The target is the type I restriction enzyme R protein N-terminal domain-containing protein from Bifidobacterium.

Target sequence: MPVSLTPPLSDFSTGVAVHSEEDAKQKIIMPYLRSLGYSEKEMRFENPITVQAGSRKVTLYSDIEILVDGRPEIIIDAKKPSHTINDTDVLQVTSYAKLVDVQSAYCAFVTNGHDLKGVNVSTGAAMPGIP

Starting minibinder sequence: MKRRAAFRNKGFIDLRREARLALRRLERKASSRYSAAIIEAFWDSLYEAILQGDVEEIERLKNQFLELIERL

In silico complex, binder last:
Amino acid sequence: MPVSLTPPLSDFSTGVAVHSEEDAKQKIIMPYLRSLGYSEKEMRFENPITVQAGSRKVTLYSDIEILVDGRPEIIIDAKKPSHTINDTDVLQVTSYAKLVDVQSAYCAFVTNGHDLKGVNVSTGAAMPGIP
Amino acid sequence: MKRRAAFRNKGFIDLRREARLALRRLERKASSRYSAAIIEAFWDSLYEAILQGDVEEIERLKNQFLELIERL
Repeated sequence: MPVSLTPPLSDFSTGVAVHSEEDAKQKIIMPYLRSLGYSEKEMRFENPITVQAGSRKVTLYSDIEILVDGRPEIIIDAKKPSHTINDTDVLQVTSYAKLVDVQSAYCAFVTNGHDLKGVNVSTGAAMPGIP
Repeated sequence: MKRRAAFRNKGFIDLRREARLALRRLERKASSRYSAAIIEAFWDSLYEAILQGDVEEIERLKNQFLELIERL
């Protein structure tokens, strides 16, 4: 069985008392992403996109986009630690990922700082972790 | 010996970044040559190797993408 070469999210959440979404993002999620090798230079934060839905404009948000060669590839939404991640959360972040650029981002994740749920955007298949 | 160096977090992170950049460059430069399905299969292969921690496969894929770019 292959051994993970990067630390799991639990290494960053264990023993860390956070209650707000912003505290979870700053104290758990960002350190975790940095441990995966992503620097803030490779990220875009709280980027709104506006799409035309028939006669209406709809604005979508994500908390963190990881960029590869200037294009968003991994979309990550943060929730407060008390929030139980549900299917609506995944659908919302997936919708953003499909519309963020000319081509869809590859994957989308939602996390509350101790749980992580995500999908391959094109297939909808569950992904075991952030690549 | 070299496997111990390959288990260092920094080396894996750098290789992973390089492979993703190579594939993004291939995708951009070869969009008329490869179907969207073929490009997606390259991304699926790369991300599977990354998630498995398969350093050798990531390096093979990176080199493959760079070679394909050179052939353009």

Every structure and binding outcome here is computed rather than measured.

Would the F12D/E27Q variant bind the target better or worse than the starting design?

Prediction: Far worse. In the binder's first helix, F12 rests against target L5 and T6, and E27 forms a salt bridge with target R71. The variant cannot be placed reliably on the target. Losing either the nonpolar ring or the charge pair could be responsible, and the start remains the working design.

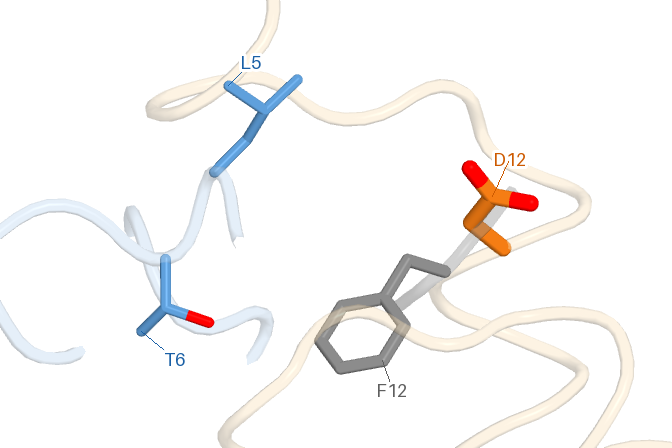
F12D is shown near target L5 and T6, with the old side chain gray, the new one orange and target residues blue. Dashes in these pictures mark polar contacts in a single prediction; the text counts only contacts that most of the models share.

What is the expected binding outcome of R20F?

Prediction: Probably greatly diminished binding. Binder R20, in the first helix, hydrogen-bonds to target Y38 and lies against Y38 and V68. With phenylalanine, no dependable complex emerges. The ring offers bulk but no hydrogen-bond donor, which suggests that this site needs arginine's polar tip or flexible reach.

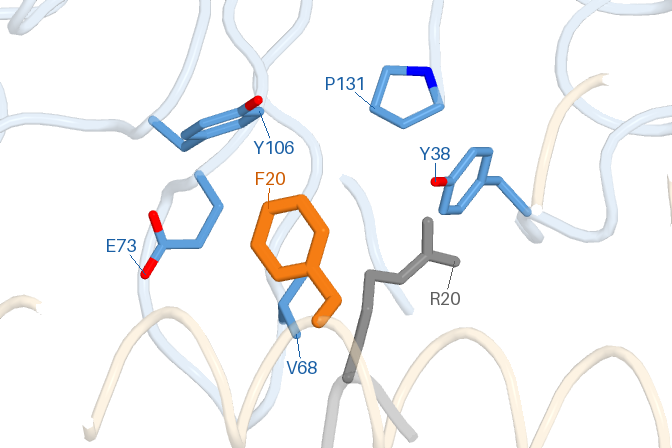
R20F is shown among target Y38, V68, E73, Y106 and P131.

Does R16H/L21W leave binding intact?

Prediction: No, it impairs binding severely. On the first helix, R16 touches target L36 and hydrogen-bonds to its backbone, while L21 sits against target D69. Histidine may be too short or tryptophan too bulky, but the variant's placement is too uncertain to tell.

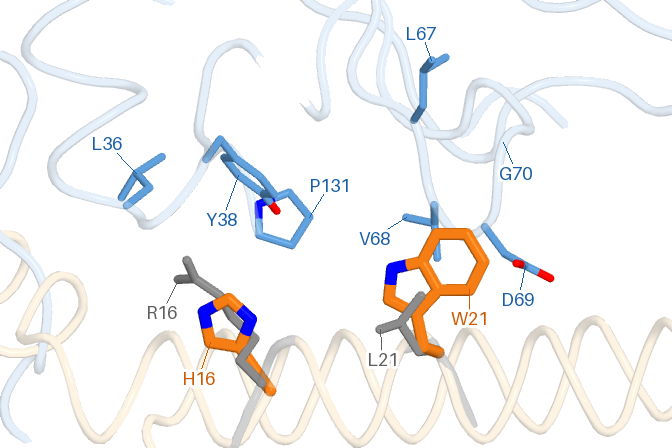
R16H/L21W is overlaid on the earlier pose, beside target L36, Y38, V68 and D69.

The bar is a binder at least as good as the working design. Does R16E/E40R clear it?

Prediction: No, it falls far short. Binder R16 hydrogen-bonds to the backbone of target L36, and E40, in the second helix, to target S122. With both charges reversed, no reliable pose is found. Glutamate cannot donate a hydrogen bond to a backbone carbonyl, a plausible cost, though this step does not separate the edits.

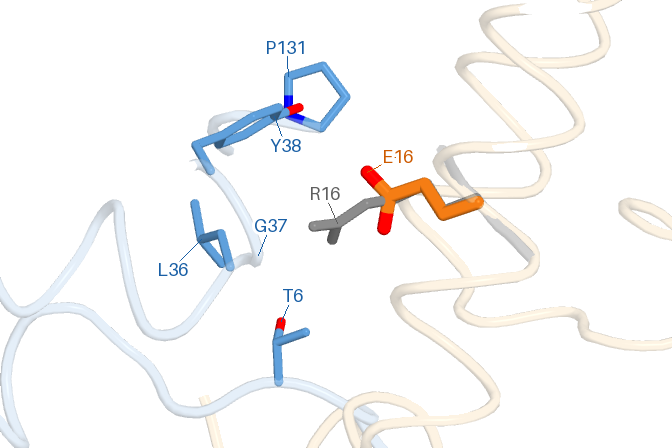
R16E is overlaid on the earlier pose, near target L36, G37 and Y38.

Would R17E/E27R bind better or worse than the working design?

Prediction: Worse. Both first-helix residues make salt bridges, R17 with target E42 and E27 with target R71, and R17 also hydrogen-bonds to the backbone of target G37. Each reversal could bring like charges together, but the new contacts cannot be modelled with confidence.

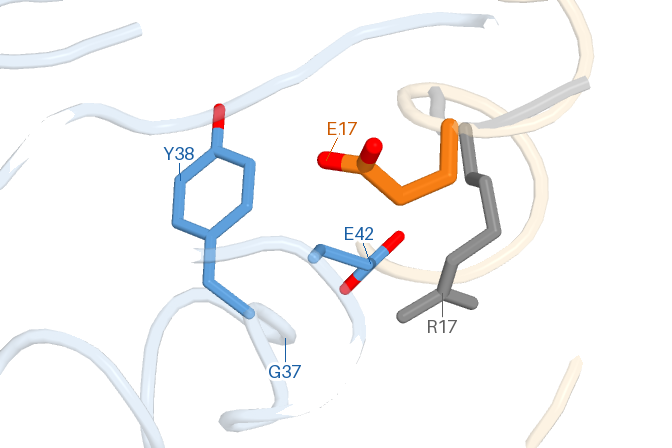
R17E is overlaid on the earlier pose, beside target G37, Y38 and E42.

What is R3A/F7Y expected to do to binding?

Prediction: Probably improve it greatly. Neither of these binder loop positions holds a steady target contact before or after. Elsewhere, binder R16 gains contact with target Y38, and R20 a hydrogen bond to the backbone of target P131. Binder F12 leaves target L5 and T6, and I13 leaves target L36. The benefit seems indirect, and the contacts do not explain its size. Both edits enter the working design.

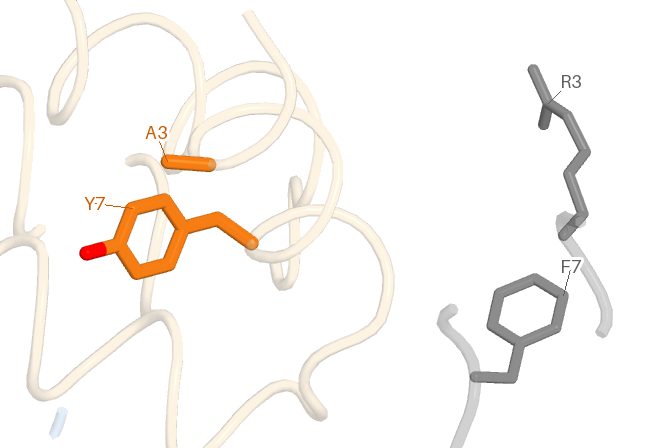
R3A/F7Y is shown with the old binder overlaid on the new pose and no target residue close enough to draw.

Does R8K leave binding intact?

Prediction: Yes, essentially untouched. Neither arginine nor lysine engages the target steadily from this binder loop position, and the positive charge is conserved. The working design keeps R8.

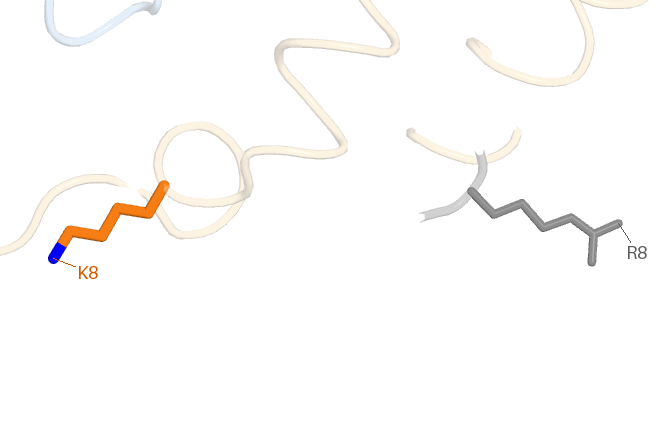
R8K is shown with the old binder overlaid on the new pose and no target residue within drawing range.

Is W43Y at least as good as the working design?

Prediction: Yes, and it surpasses it. In the second helix, W43 lies against target E73 and Y106. Tyrosine keeps the Y106 contact and adds a hydrogen bond to target R71, although binder R24 loses its salt bridge to target E73. A smaller ring with a hydroxyl may better suit this partly aromatic, partly charged patch. W43Y is carried forward.

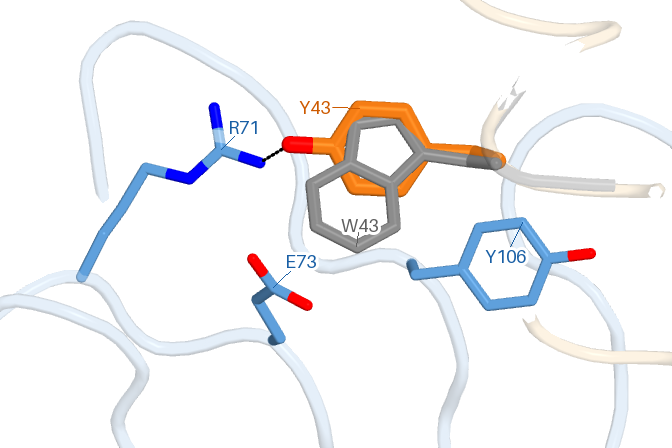
W43Y is shown beside target R71, E73 and Y106.

Would L21K bind better or worse than the working design?

Prediction: Neither; about the same. Binder L21 rests on target D69, whereas lysine only grazes V68 and D69 and forms no salt bridge. The leucine contact therefore seems to contribute little. The edit is not kept.

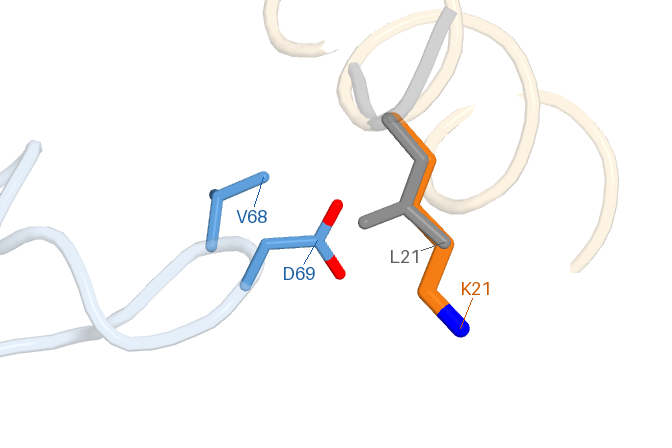
L21K is shown beside target V68 and D69.

What binding outcome is expected of A3M?

Prediction: Probably unchanged binding. In the binder's loop, A3 just brushes target L5, and methionine finds no lasting partner for its longer side chain. Binder R8 gains contact with target L36, to no evident benefit. A3 stays.

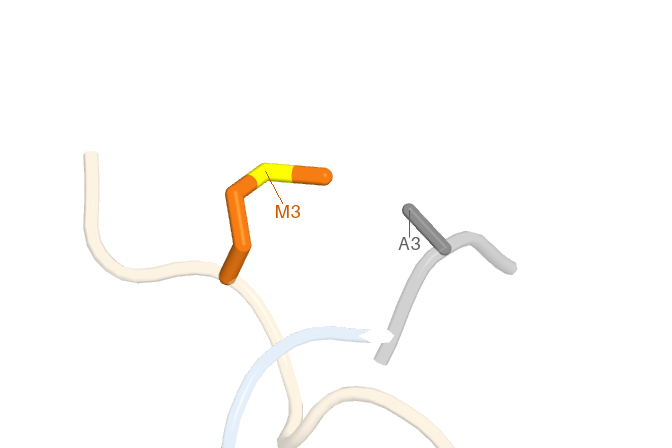
A3M is shown with the old binder overlaid on the new pose and no target residue near enough to draw.

Does binding remain intact with R20M/Y47H?

Prediction: No, it is severely impaired. Binder R20 hydrogen-bonds to target Y38 and the P131 backbone. On the second helix, Y47 hydrogen-bonds to target E73 and lies against target Y106 and P131. The variant has no trustworthy pose. Methionine lacks arginine's donors and histidine lacks tyrosine's reach, so either helix may lose an anchor.

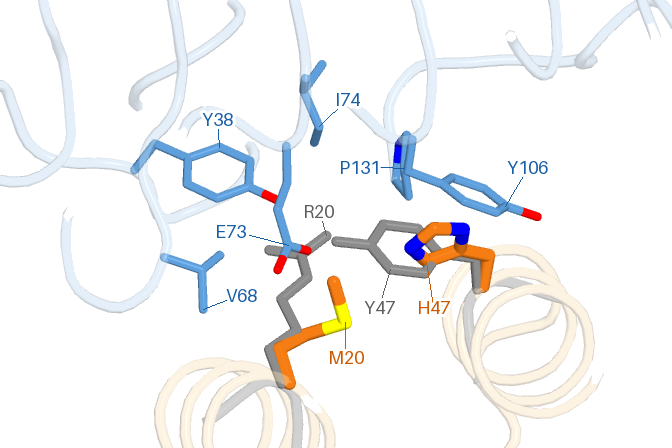
R20M/Y47H is overlaid on the earlier pose, among target Y38, V68, E73, Y106 and P131.

Does A3G/D54T meet the standard of the working design?

Prediction: No, it falls short. Both edits lie in binder loops: glycine gives up a faint contact with target L5, and threonine picks one up. Binder F12 returns to target L5, while R16 loses target Y38 and R20 its bond to the target's P131 backbone. This partly reverses the rearrangement seen with R3A/F7Y, hinting that those arginine contacts matter. Neither edit is kept.

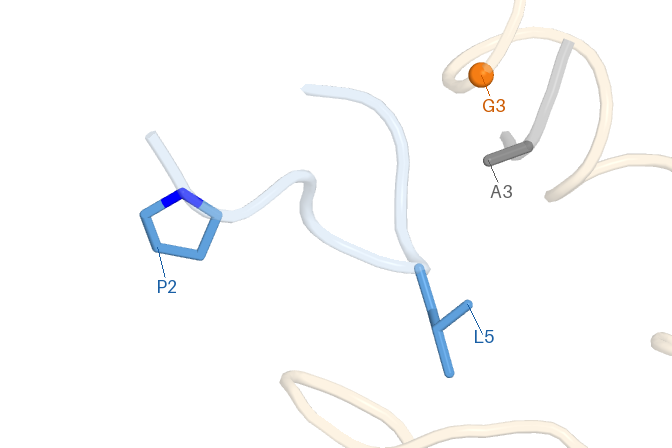
A3G is shown near target P2 and L5.

Would R24Y/Y47I bind better or worse than the working design?

Prediction: Far worse. First-helix R24 lies against target R71 despite their like charges, and binder Y47 engages target E73, Y106 and P131. The variant docks differently, with Y24 on target R34 and S35, and I47 on target E42. Losing tyrosine's ring and hydroxyl at 47 may undo the original fit, though R24Y could equally contribute.

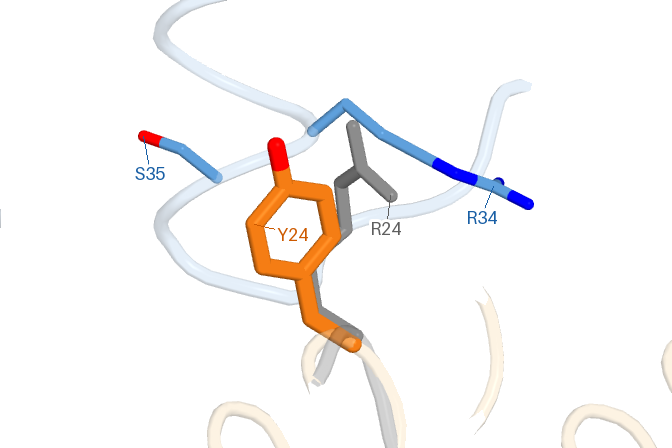
R24Y is shown near target R34 and S35, with the old binder overlaid on the new pose.

What is the expected effect of R4F/D44F on binding?

Prediction: Probably little or none. Binder loop residue R4 only skims the target from S4 to P8, whereas F4 settles against L5 through P8. On the second helix, D44 hydrogen-bonds to target Y106 and N120, while F44 presses against both, plus C107 and M127. Elsewhere, binder R20 gains a salt bridge to target E73 but loses target V68, among other exchanges. Gains and losses may cancel, and the working design is unchanged.

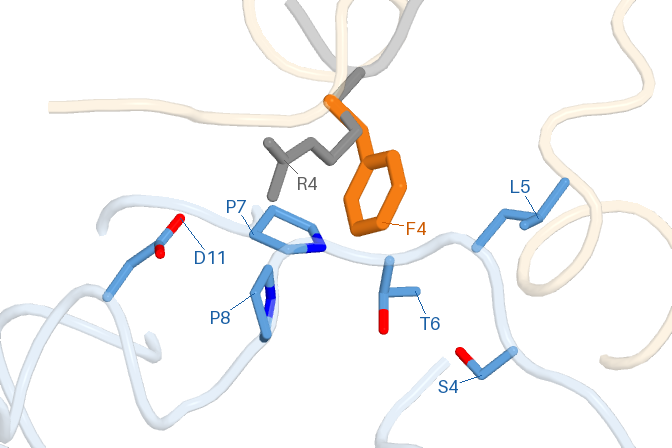
R4F is shown beside target S4, L5, T6, P7 and P8.

Does L21N/E40T leave binding intact?

Prediction: Yes, essentially untouched. Binder N21 only brushes target V68 and D69, loosening leucine's contact, and T40 drops glutamate's hydrogen bond to target S122. Binder Y43 loses its bond to target R71, while R24 and Y47 gain contacts with target E73. The lost contacts seem dispensable or compensated. Neither edit is kept.

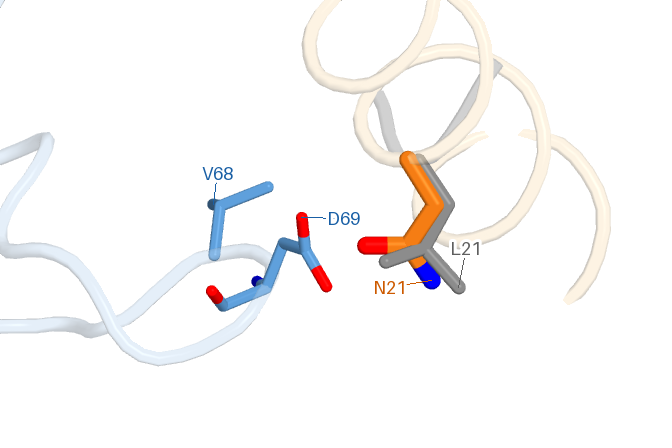
L21N is shown beside target V68 and D69.

Does D54Q clear the bar set by the working design?

Prediction: Yes, it matches it. Neither aspartate nor glutamine holds a steady target contact from this binder loop, so the negative charge appears unimportant. D54 stays.

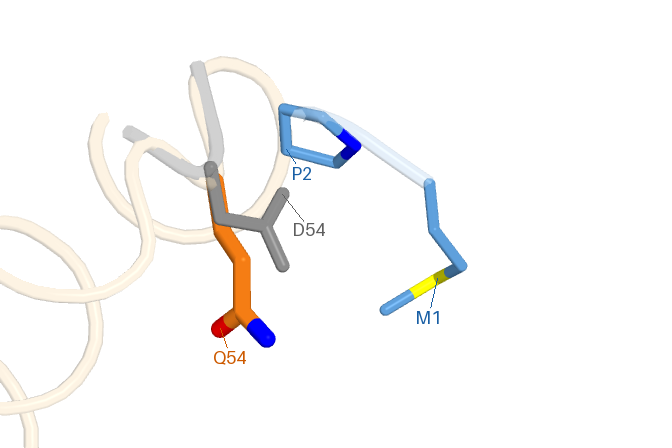
D54Q is shown near target M1 and P2.

Would E27R/E40Q bind better or worse than the working design?

Prediction: Better. Binder E27 pairs with target R71 and hydrogen-bonds to target Q103. Arginine gives up the salt bridge but both bonds to and lies along Q103. Binder Q40 rests against target S122 in place of glutamate's hydrogen bond. Binder R24 gains hydrogen bonds to the target backbone at V68 and P72, and its charge no longer crowds target R71, which may explain the gain despite binder Y43 losing its bond to R71.

E27R fared worse alongside R17E, which casts suspicion on R17E, though the rest of the binder also differed then. Neither E27R nor E40Q is tested alone, and both enter the working design.

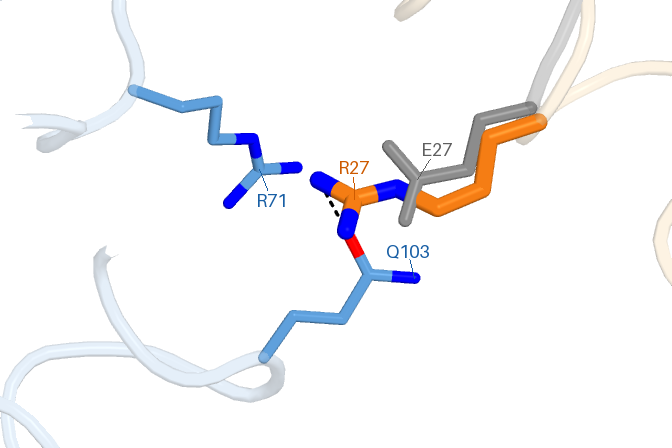
E27R is shown beside target R71 and Q103.

What is the expected binding outcome of R20Y/L21F?

Prediction: Probably greatly diminished binding. Binder R20's hydrogen bonds to target Y38 and P131 give way to a tyrosine that simply rests on P131. Position 21 moves from target D69 to Y38, E42 and V68. The binder shifts, and its R24 loses the backbone bond to target V68. Given the R20F result, losing the arginine is the likelier cause. The edits are not kept.

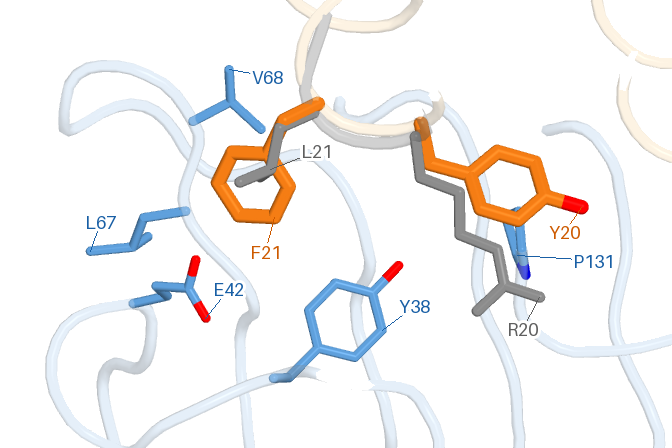
R20Y/L21F is shown among target Y38, E42, V68 and P131, with the old binder overlaid on the new pose.

The best design overall carries R3A/F7Y/E27R/E40Q/W43Y and is predicted to bind far better than the start, with a confidently modelled interface.

Final sequence: MKARAAYRNKGFIDLRREARLALRRLRRKASSRYSAAIIQAFYDSLYEAILQGDVEEIERLKNQFLELIERL

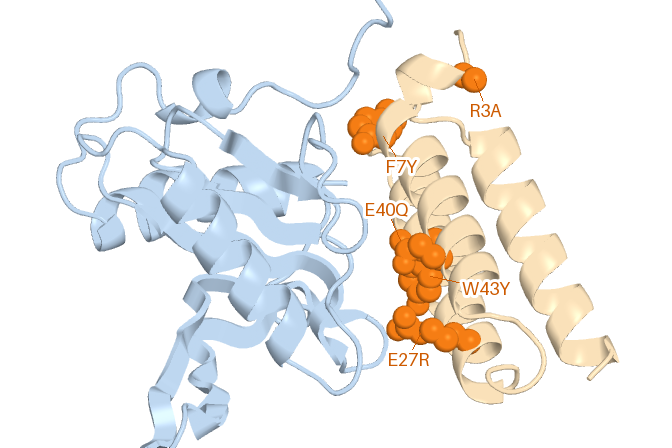
The whole final complex is shown with the target pale blue, the binder pale orange and side chains that differ from the start as orange spheres.

Against this target, the predictions favor a first helix bearing long hydrogen-bond donors. Binder R20 is the best-supported example, linking target Y38 to the P131 backbone. R16 reaches the target backbone at L36, and R24 does so at V68 and P72 while pairing with target E73. Arginine at binder position 27, facing target Q103, is favored together with glutamine at 40.

On the second helix, they favor tyrosines at 43 and 47 against target Y106, with Y47 also bonding to target E73. Nonpolar binder I50 and L51 cover target P131, though neither is varied. Binder positions 21, 40 and 44 tolerate some substitutions, and A3 with Y7 is favored despite little direct contact.

The predictions argue against replacing R20, since every variant lacking it fares far worse. Edits at binder F12, R16, R17, R24 and Y47, as well as A3G/D54T, also look risky, though that evidence comes only from paired edits. Extra nonpolar contact need not improve modelled binding, and the favored designs keep both the arginine hydrogen bonds and the aromatic contacts.